Editing a minibinder against a helix-turn-helix regulator

How can a small protein hold a surface where charged, polar and oily groups lie side by side? This site, on a helix-turn-helix transcriptional regulator from Actinomycetes, mixes arginines and a glutamate with histidine, serines, threonines, alanines and a phenylalanine.

The target, possibly one domain of the full protein: MKRKVGYTWRLREAMAQHRIFTATELVPLLRERGIDLSASQVHRLVSGTPERLSLQVLSALCDILSCTPADLVTTTAENAGVRKTATGDLATPPANVAKLRPRPARILPDA

The starting binder, a 69-residue helical miniprotein: SIVDLLDRYDLIAVGYEYMGMGKRETLAMANYYLNKVREALKTADEEDREAAIDLIADFEEFIREVEAQ

Predicted structure:
Amino acid sequence: MKRKVGYTWRLREAMAQHRIFTATELVPLLRERGIDLSASQVHRLVSGTPERLSLQVLSALCDILSCTPADLVTTTAENAGVRKTATGDLATPPANVAKLRPRPARILPDA
Amino acid sequence: SIVDLLDRYDLIAVGYEYMGMGKRETLAMANYYLNKVREALKTADEEDREAAIDLIADFEEFIREVEAQ
Repeated sequence: MKRKVGYTWRLREAMAQHRIFTATELVPLLRERGIDLSASQVHRLVSGTPERLSLQVLSALCDILSCTPADLVTTTAENAGVRKTATGDLATPPANVAKLRPRPARILPDA
Repeated sequence: SIVDLLDRYDLIAVGYEYMGMGKRETLAMANYYLNKVREALKTADEEDREAAIDLIADFEEFIREVEAQ
């Protein structure tokens, strides 16, 4: 029996729990921790599902959000048919951000 | 600016996913700002062009996902 593994990237959810609603809000926070990324690069990180992520960036995000790597990445594994293995970096298959932990909430502040 | 439009995408996504914004309102806002990004692309410099293209794709995918719900 082959194993099917996957993951869900939960950064936007963790940000919202800390009332951080936009990627641009993360830019200065990451810079304070030695991570120089543009607003566009941070947007890709927040809105997409990274297939590669440096541990330094992961560490900075965890510090900003007072969380652990497990709070940002939820892994899954199940028995399945044959499946091609990951590349060996932190692999992040596409995740449906729309399906992560919806919460009723108030209107967000404008940027 | 393209940075402001990135913020609008994020706020719409959070509004729908976590803040209870309805499907119809979400689609209307997402389509409005998608058109704004398409217009911004026409005058984008080289640095902003890649960001605008990526953001258009983000809005299009988001709209498809919302429409499917």

All structures and effects on binding described here are computed, not measured. Each mutant is made from the running best, initially the starting binder, and compared with it. Edits always refer to binder residues.

1. Problem: What is the expected binding outcome of D10E? Solution: Probably much weaker binding. In helix 1, binder D10 forms a salt bridge with target R12, rests against target T22 and hydrogen-bonds to the backbone of target A23. With glutamate, no reliable bound arrangement emerges. The charge is the same, so the extra methylene probably carries the carboxylate out of position.

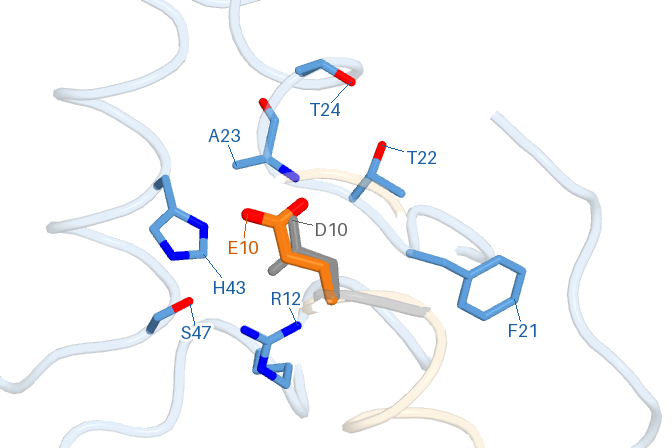
D10E is laid onto the earlier pose, with the old side chain gray, the new one orange and target residues, including R12, T22 and A23, blue. Only one of the repeated predictions is pictured each time, with dashes for its possible hydrogen bonds; the text follows the consensus of the predictions, so the two can differ.

2. Problem: How does L55H affect the bound state? Solution: It is predicted to be greatly destabilised. Binder L55, in helix 3, only grazes target H43, yet the histidine mutant cannot be placed with confidence. So slight a contact hardly explains the loss; leucine may instead support the binder's own helical packing.

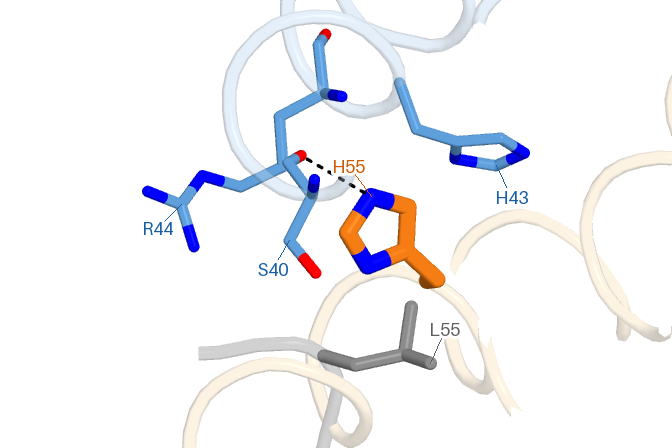
L55H is shown with target S40, H43 and R44.

3. Problem: What does R8V do to affinity for the target? Solution: It leaves predicted affinity about the same and is not kept. Neither arginine nor valine at this helix 1 position makes a lasting target contact, which fits the outcome, although the binder shifts.

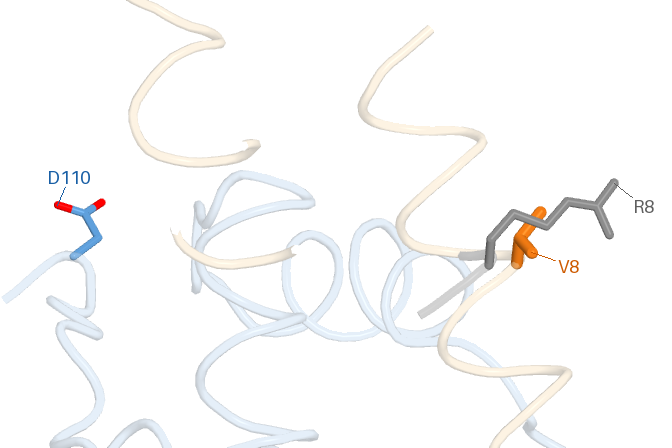
R8V is shown with target D110.

4. Problem: What binding outcome is expected from V14Y? Solution: A steep predicted loss. Binder V14, in helix 1, nestles against target R12 and F21, whereas the tyrosine mutant has no dependable placement. A large phenolic ring may not fit the space that valine fills.

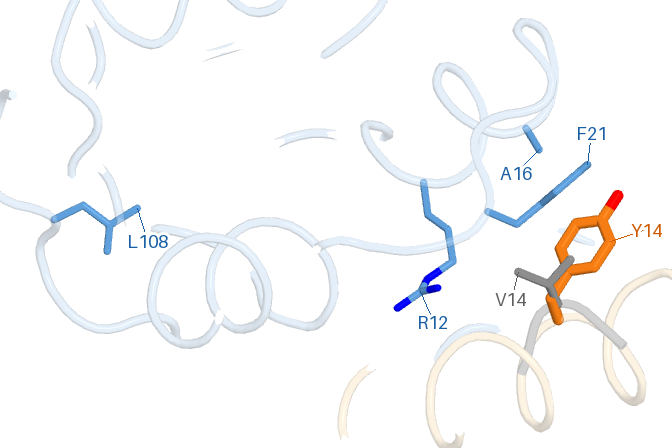
V14Y is shown with target R12, A16 and F21.

5. Problem: How would you characterise the impact of L55S on the bound state? Solution: The modelled complex is strongly destabilised. Leucine's light touch on target H43 gives way to an uncertain binding mode. Since small serine and larger histidine both fare badly, the likely need here is hydrophobic bulk.

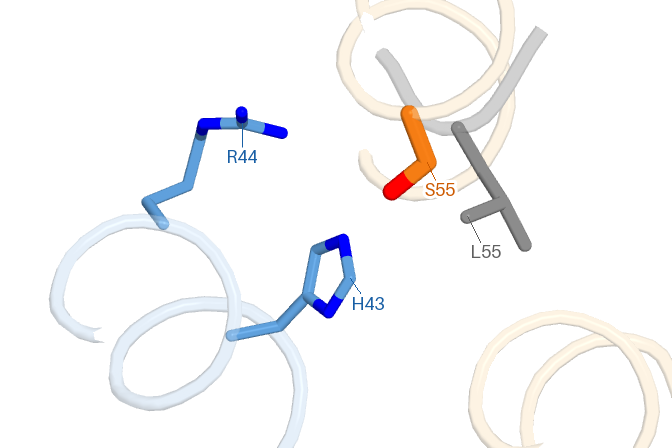
L55S is laid onto the earlier pose beside target H43 and R44.

6. Problem: What does Y18D do to affinity? Solution: It sharply reduces predicted affinity. Binder Y18, in helix 1, lies against target R12 and E13; with aspartate, no convincing complex forms. An acid might seem a good partner for arginine, but it removes the broad ring and may be repelled by the neighbouring glutamate.

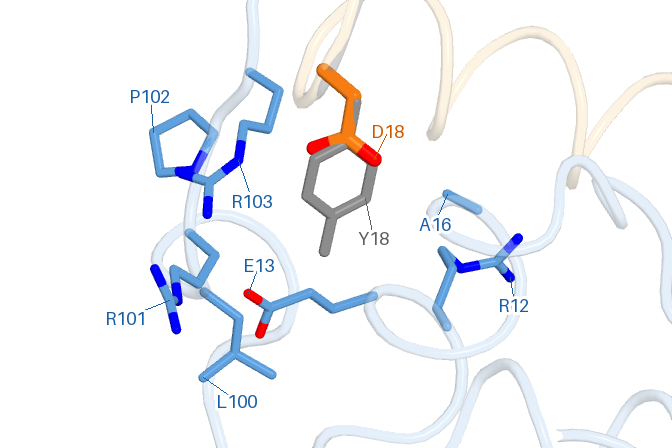
Y18D is laid onto the earlier pose near target R12, E13 and A16.

7. Problem: What is the expected outcome of L6K/Y18E? Solution: Binding is predicted to be far weaker. In helix 1, binder L6 meets target A39 and H43, while binder Y18 covers target R12 and E13. Making both charged leaves the binder without a trustworthy position. The result echoes Y18D, but neither edit can be blamed alone.

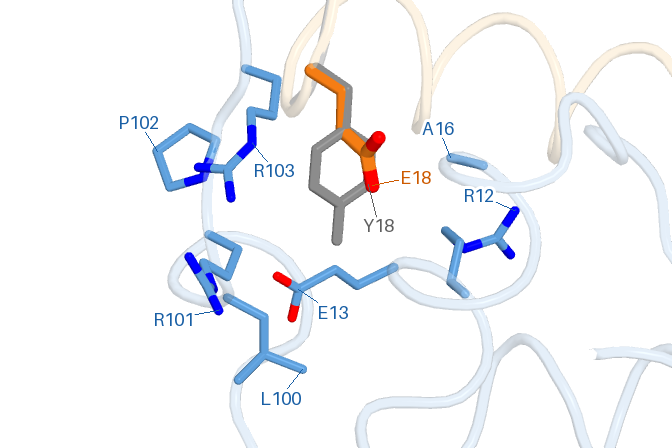
Y18E is laid onto the earlier pose near target R12, E13 and A16.

8. Problem: How does the bound state respond to D7S/L55K? Solution: It is computed to be much less stable, and its geometry is unresolved. Binder D7, in helix 1, normally touches target T22 and hydrogen-bonds to target T24, a bond that serine may be too short to preserve. Lysine also puts another polar group at binder position 55, near target H43, so either edit could be responsible.

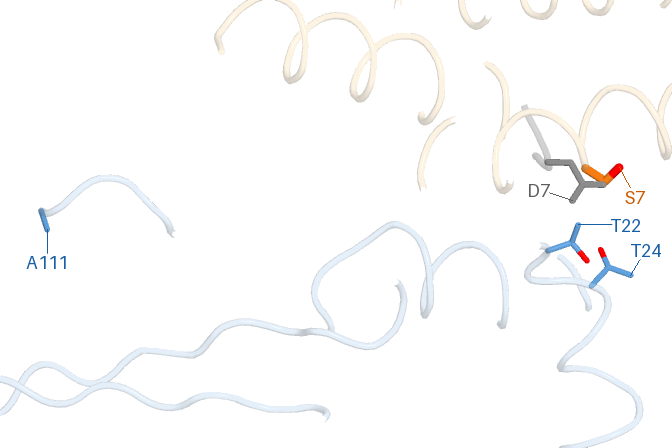
D7S is shown with target T22 and T24.

9. Problem: What happens to affinity with G15Y? Solution: Predicted affinity falls. Neither glycine nor tyrosine at this helix 1 position holds a steady contact with the target, so direct contacts offer no explanation. The binder does move, perhaps to accommodate the ring.

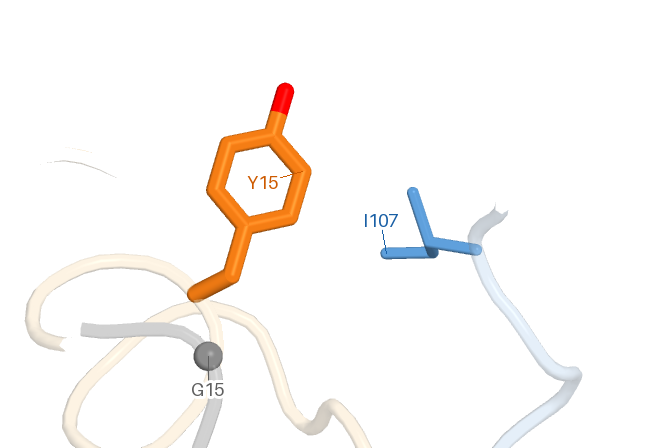
G15Y is shown with target I107.

10. Problem: What should we expect of D10E/E17V? Solution: Greatly diminished binding in the prediction, with no credible docked arrangement. Binder E17, in helix 1, only brushes target R103, whereas binder D10 engages target R12, T22 and A23. D10E alone is already very damaging, so this mutant says little about valine.

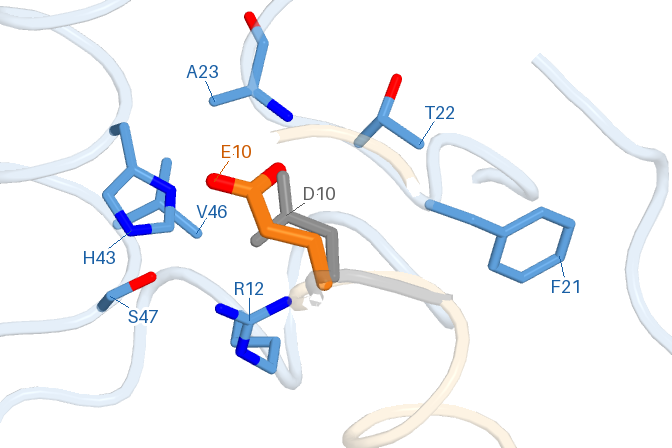
D10E, from D10E/E17V, is laid onto the earlier pose near target R12, T22 and A23.

11. Problem: How would you describe the impact of L6M on the bound state? Solution: The modelled complex is stabilised, and this mutant becomes the running best. Leucine contacts target A39 and H43, while methionine contacts target S40 and H43. Its longer, unbranched side chain stays hydrophobic and may follow the surface of this target helix more closely.

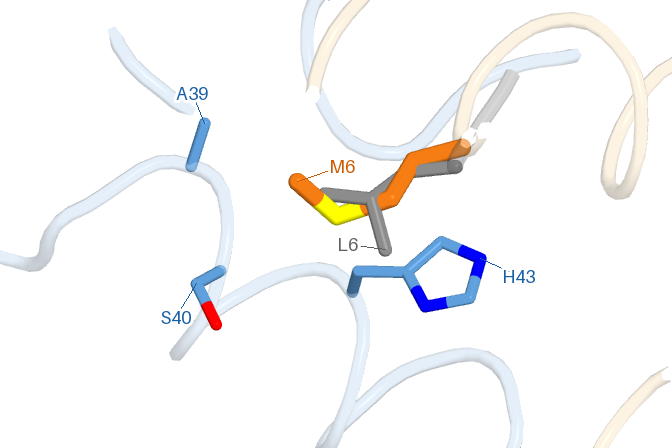
L6M is shown with target A39, S40 and H43.

12. Problem: What does V14F/E61K do to affinity? Solution: It lowers predicted affinity. Phenylalanine keeps the contact with target F21 but trades target R12 for A16. In helix 3, lysine loses the contact that binder E61 makes with target R103. As the binder shifts, its D54 goes from packing against target R44 to a salt bridge, but its D10 loses a hydrogen bond to target H43 and its M19 leaves target F21. Either edit could drive these changes.

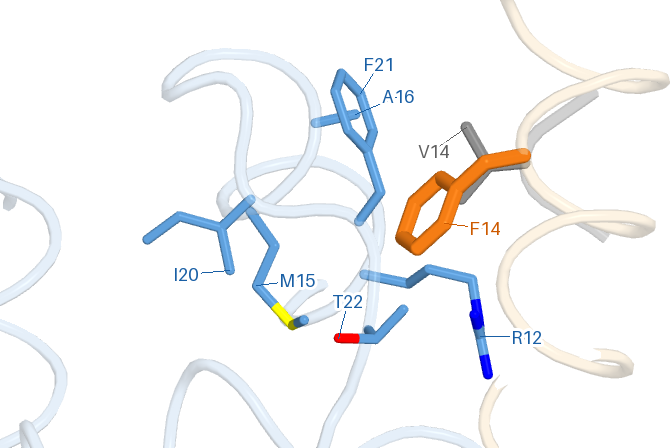
V14F is shown with target R12, A16 and F21.

13. Problem: What is the expected binding outcome of D10E/L55M? Solution: Probably far poorer binding. Binder D10 now engages target H43 as well as R12, T22 and A23, and binder L55 still skims target H43; the mutant cannot be positioned reliably. The longer acid is a sufficient explanation, leaving open whether methionine could stand in for leucine.

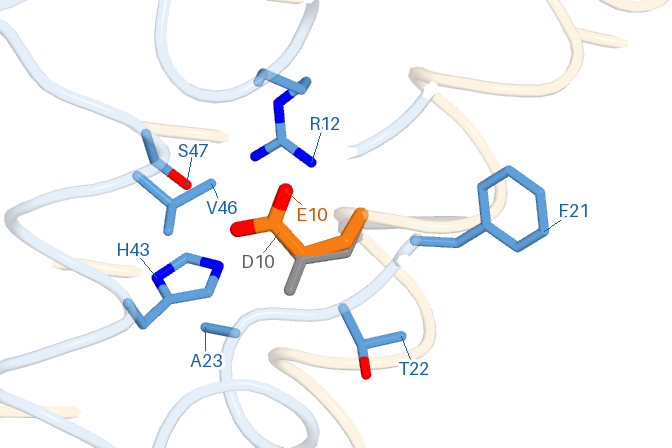
D10E, from D10E/L55M, is laid onto the earlier pose near target R12, A23 and H43.

14. Problem: How does M29L affect the bound state? Solution: Its computed stability is essentially unaltered, and the running best stays as it is. The pose moves, but this helix 2 position has no persistent target contact with either hydrophobic side chain.

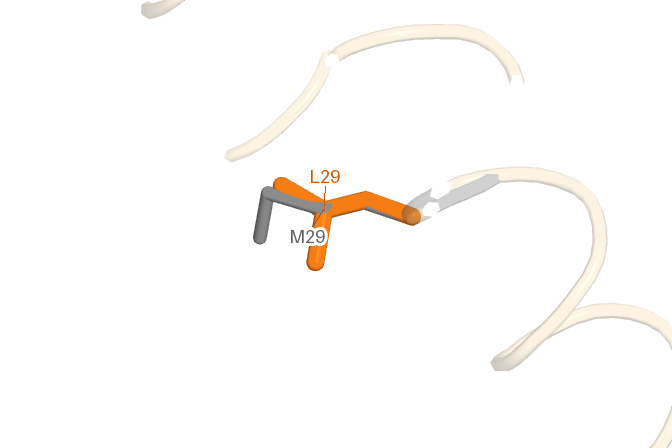
M29L is shown with the old binder laid onto the new pose and no target residue close enough to draw.

15. Problem: What does A13V do to affinity? Solution: It raises predicted affinity and joins L6M in the running best. Both alanine and valine at this helix 1 position lean on target R12. Valine's extra methyl groups plausibly cover more of the arginine's hydrocarbon stem, improving an existing contact.

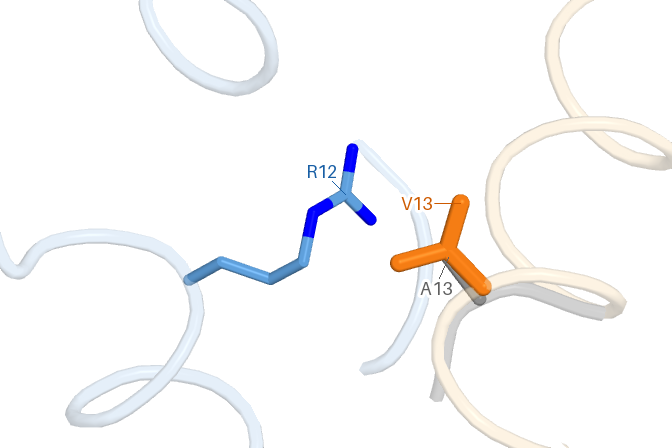
A13V is shown with target R12.

16. Problem: What binding outcome is expected from E17R/M29L? Solution: Predicted binding improves, and both edits are carried forward. Binder E17 at this stage barely reaches target K99; arginine instead sits near the like charge of target R12. Binder position 29 still makes no steady contact, the pose shifts, and binder D54 loses a salt bridge to target R106. These contacts do not explain the gain. The earlier neutral result for M29L hints at E17R, but it comes from a binder lacking A13V.

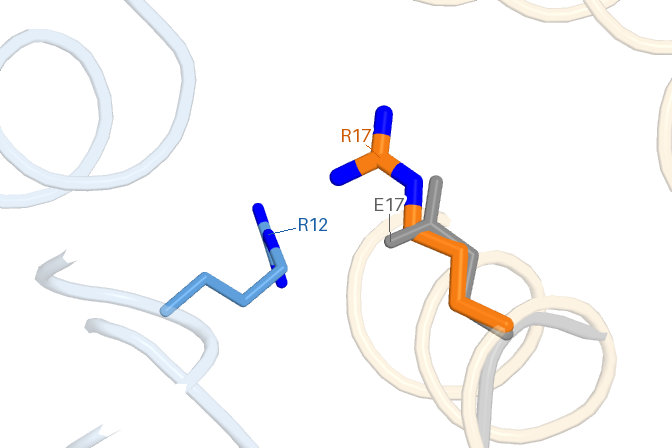
E17R is shown near target R12, with the old binder laid onto the new pose.

17. Problem: How would you characterise the impact of V14W/Y18E on the bound state? Solution: It is predicted to be severely destabilised, and neither edit is kept. Tryptophan still meets target F21, but glutamate gives up the tyrosine's contacts with target R12, E13 and A16. In the shifted pose, binder D58 hydrogen-bonds to target H43 in place of binder D10, binder M19 leaves target F21, and binder D54 loses its salt bridge to target R44. Both the added bulk and the lost tyrosine may contribute.

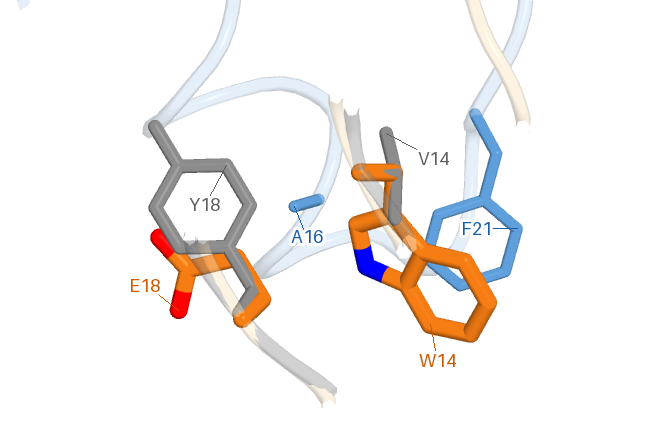
V14W/Y18E is shown near target A16 and F21, with the old binder laid onto the new pose.

The overall best design carries L6M/A13V/E17R/M29L. It has a confidently modelled interface and is predicted to bind far better than the start.

Its sequence: SIVDLMDRYDLIVVGYRYMGMGKRETLALANYYLNKVREALKTADEEDREAAIDLIADFEEFIREVEAQ

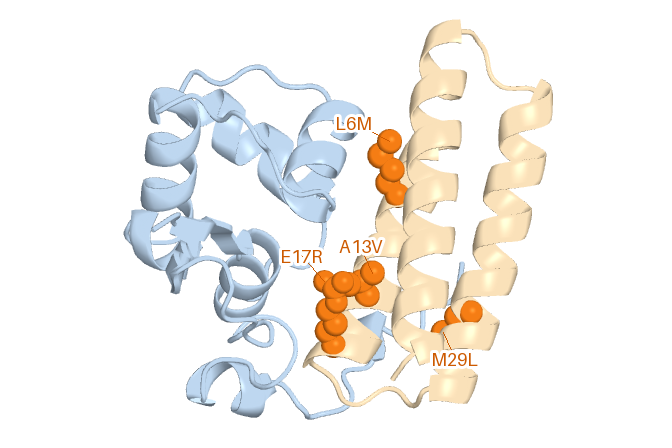
The whole final complex shows the target in pale blue and the binder in pale orange, with side chains that differ from the start as orange spheres.

What, then, does this target want? The predictions favour an interface carried by binder helix 1, with a short acid surrounded by well-fitted packing. Binder D10 pairs with target R12 and hydrogen-bonds to target H43 and the A23 backbone, while binder D7 bonds to target T24. Around them, the favoured binder side chains are flexible methionine at 6, compact valine at 13 and 14, and aromatic tyrosine at 18. Binder V3, Y9, L11 and M19 add packing against target A39, H43, T22 and F21 respectively, and binder D54 and D58 in helix 3 form salt bridges with target R44, though no mutant tests these positions. Arginine at 17 with leucine at 29 is also favoured, for unclear reasons.

The predictions argue against lengthening the binder's acid at 10, placing large aromatics at 14 or tyrosine at 15, replacing Y18 with an acid, or making L55 polar, however little that leucine touches the target.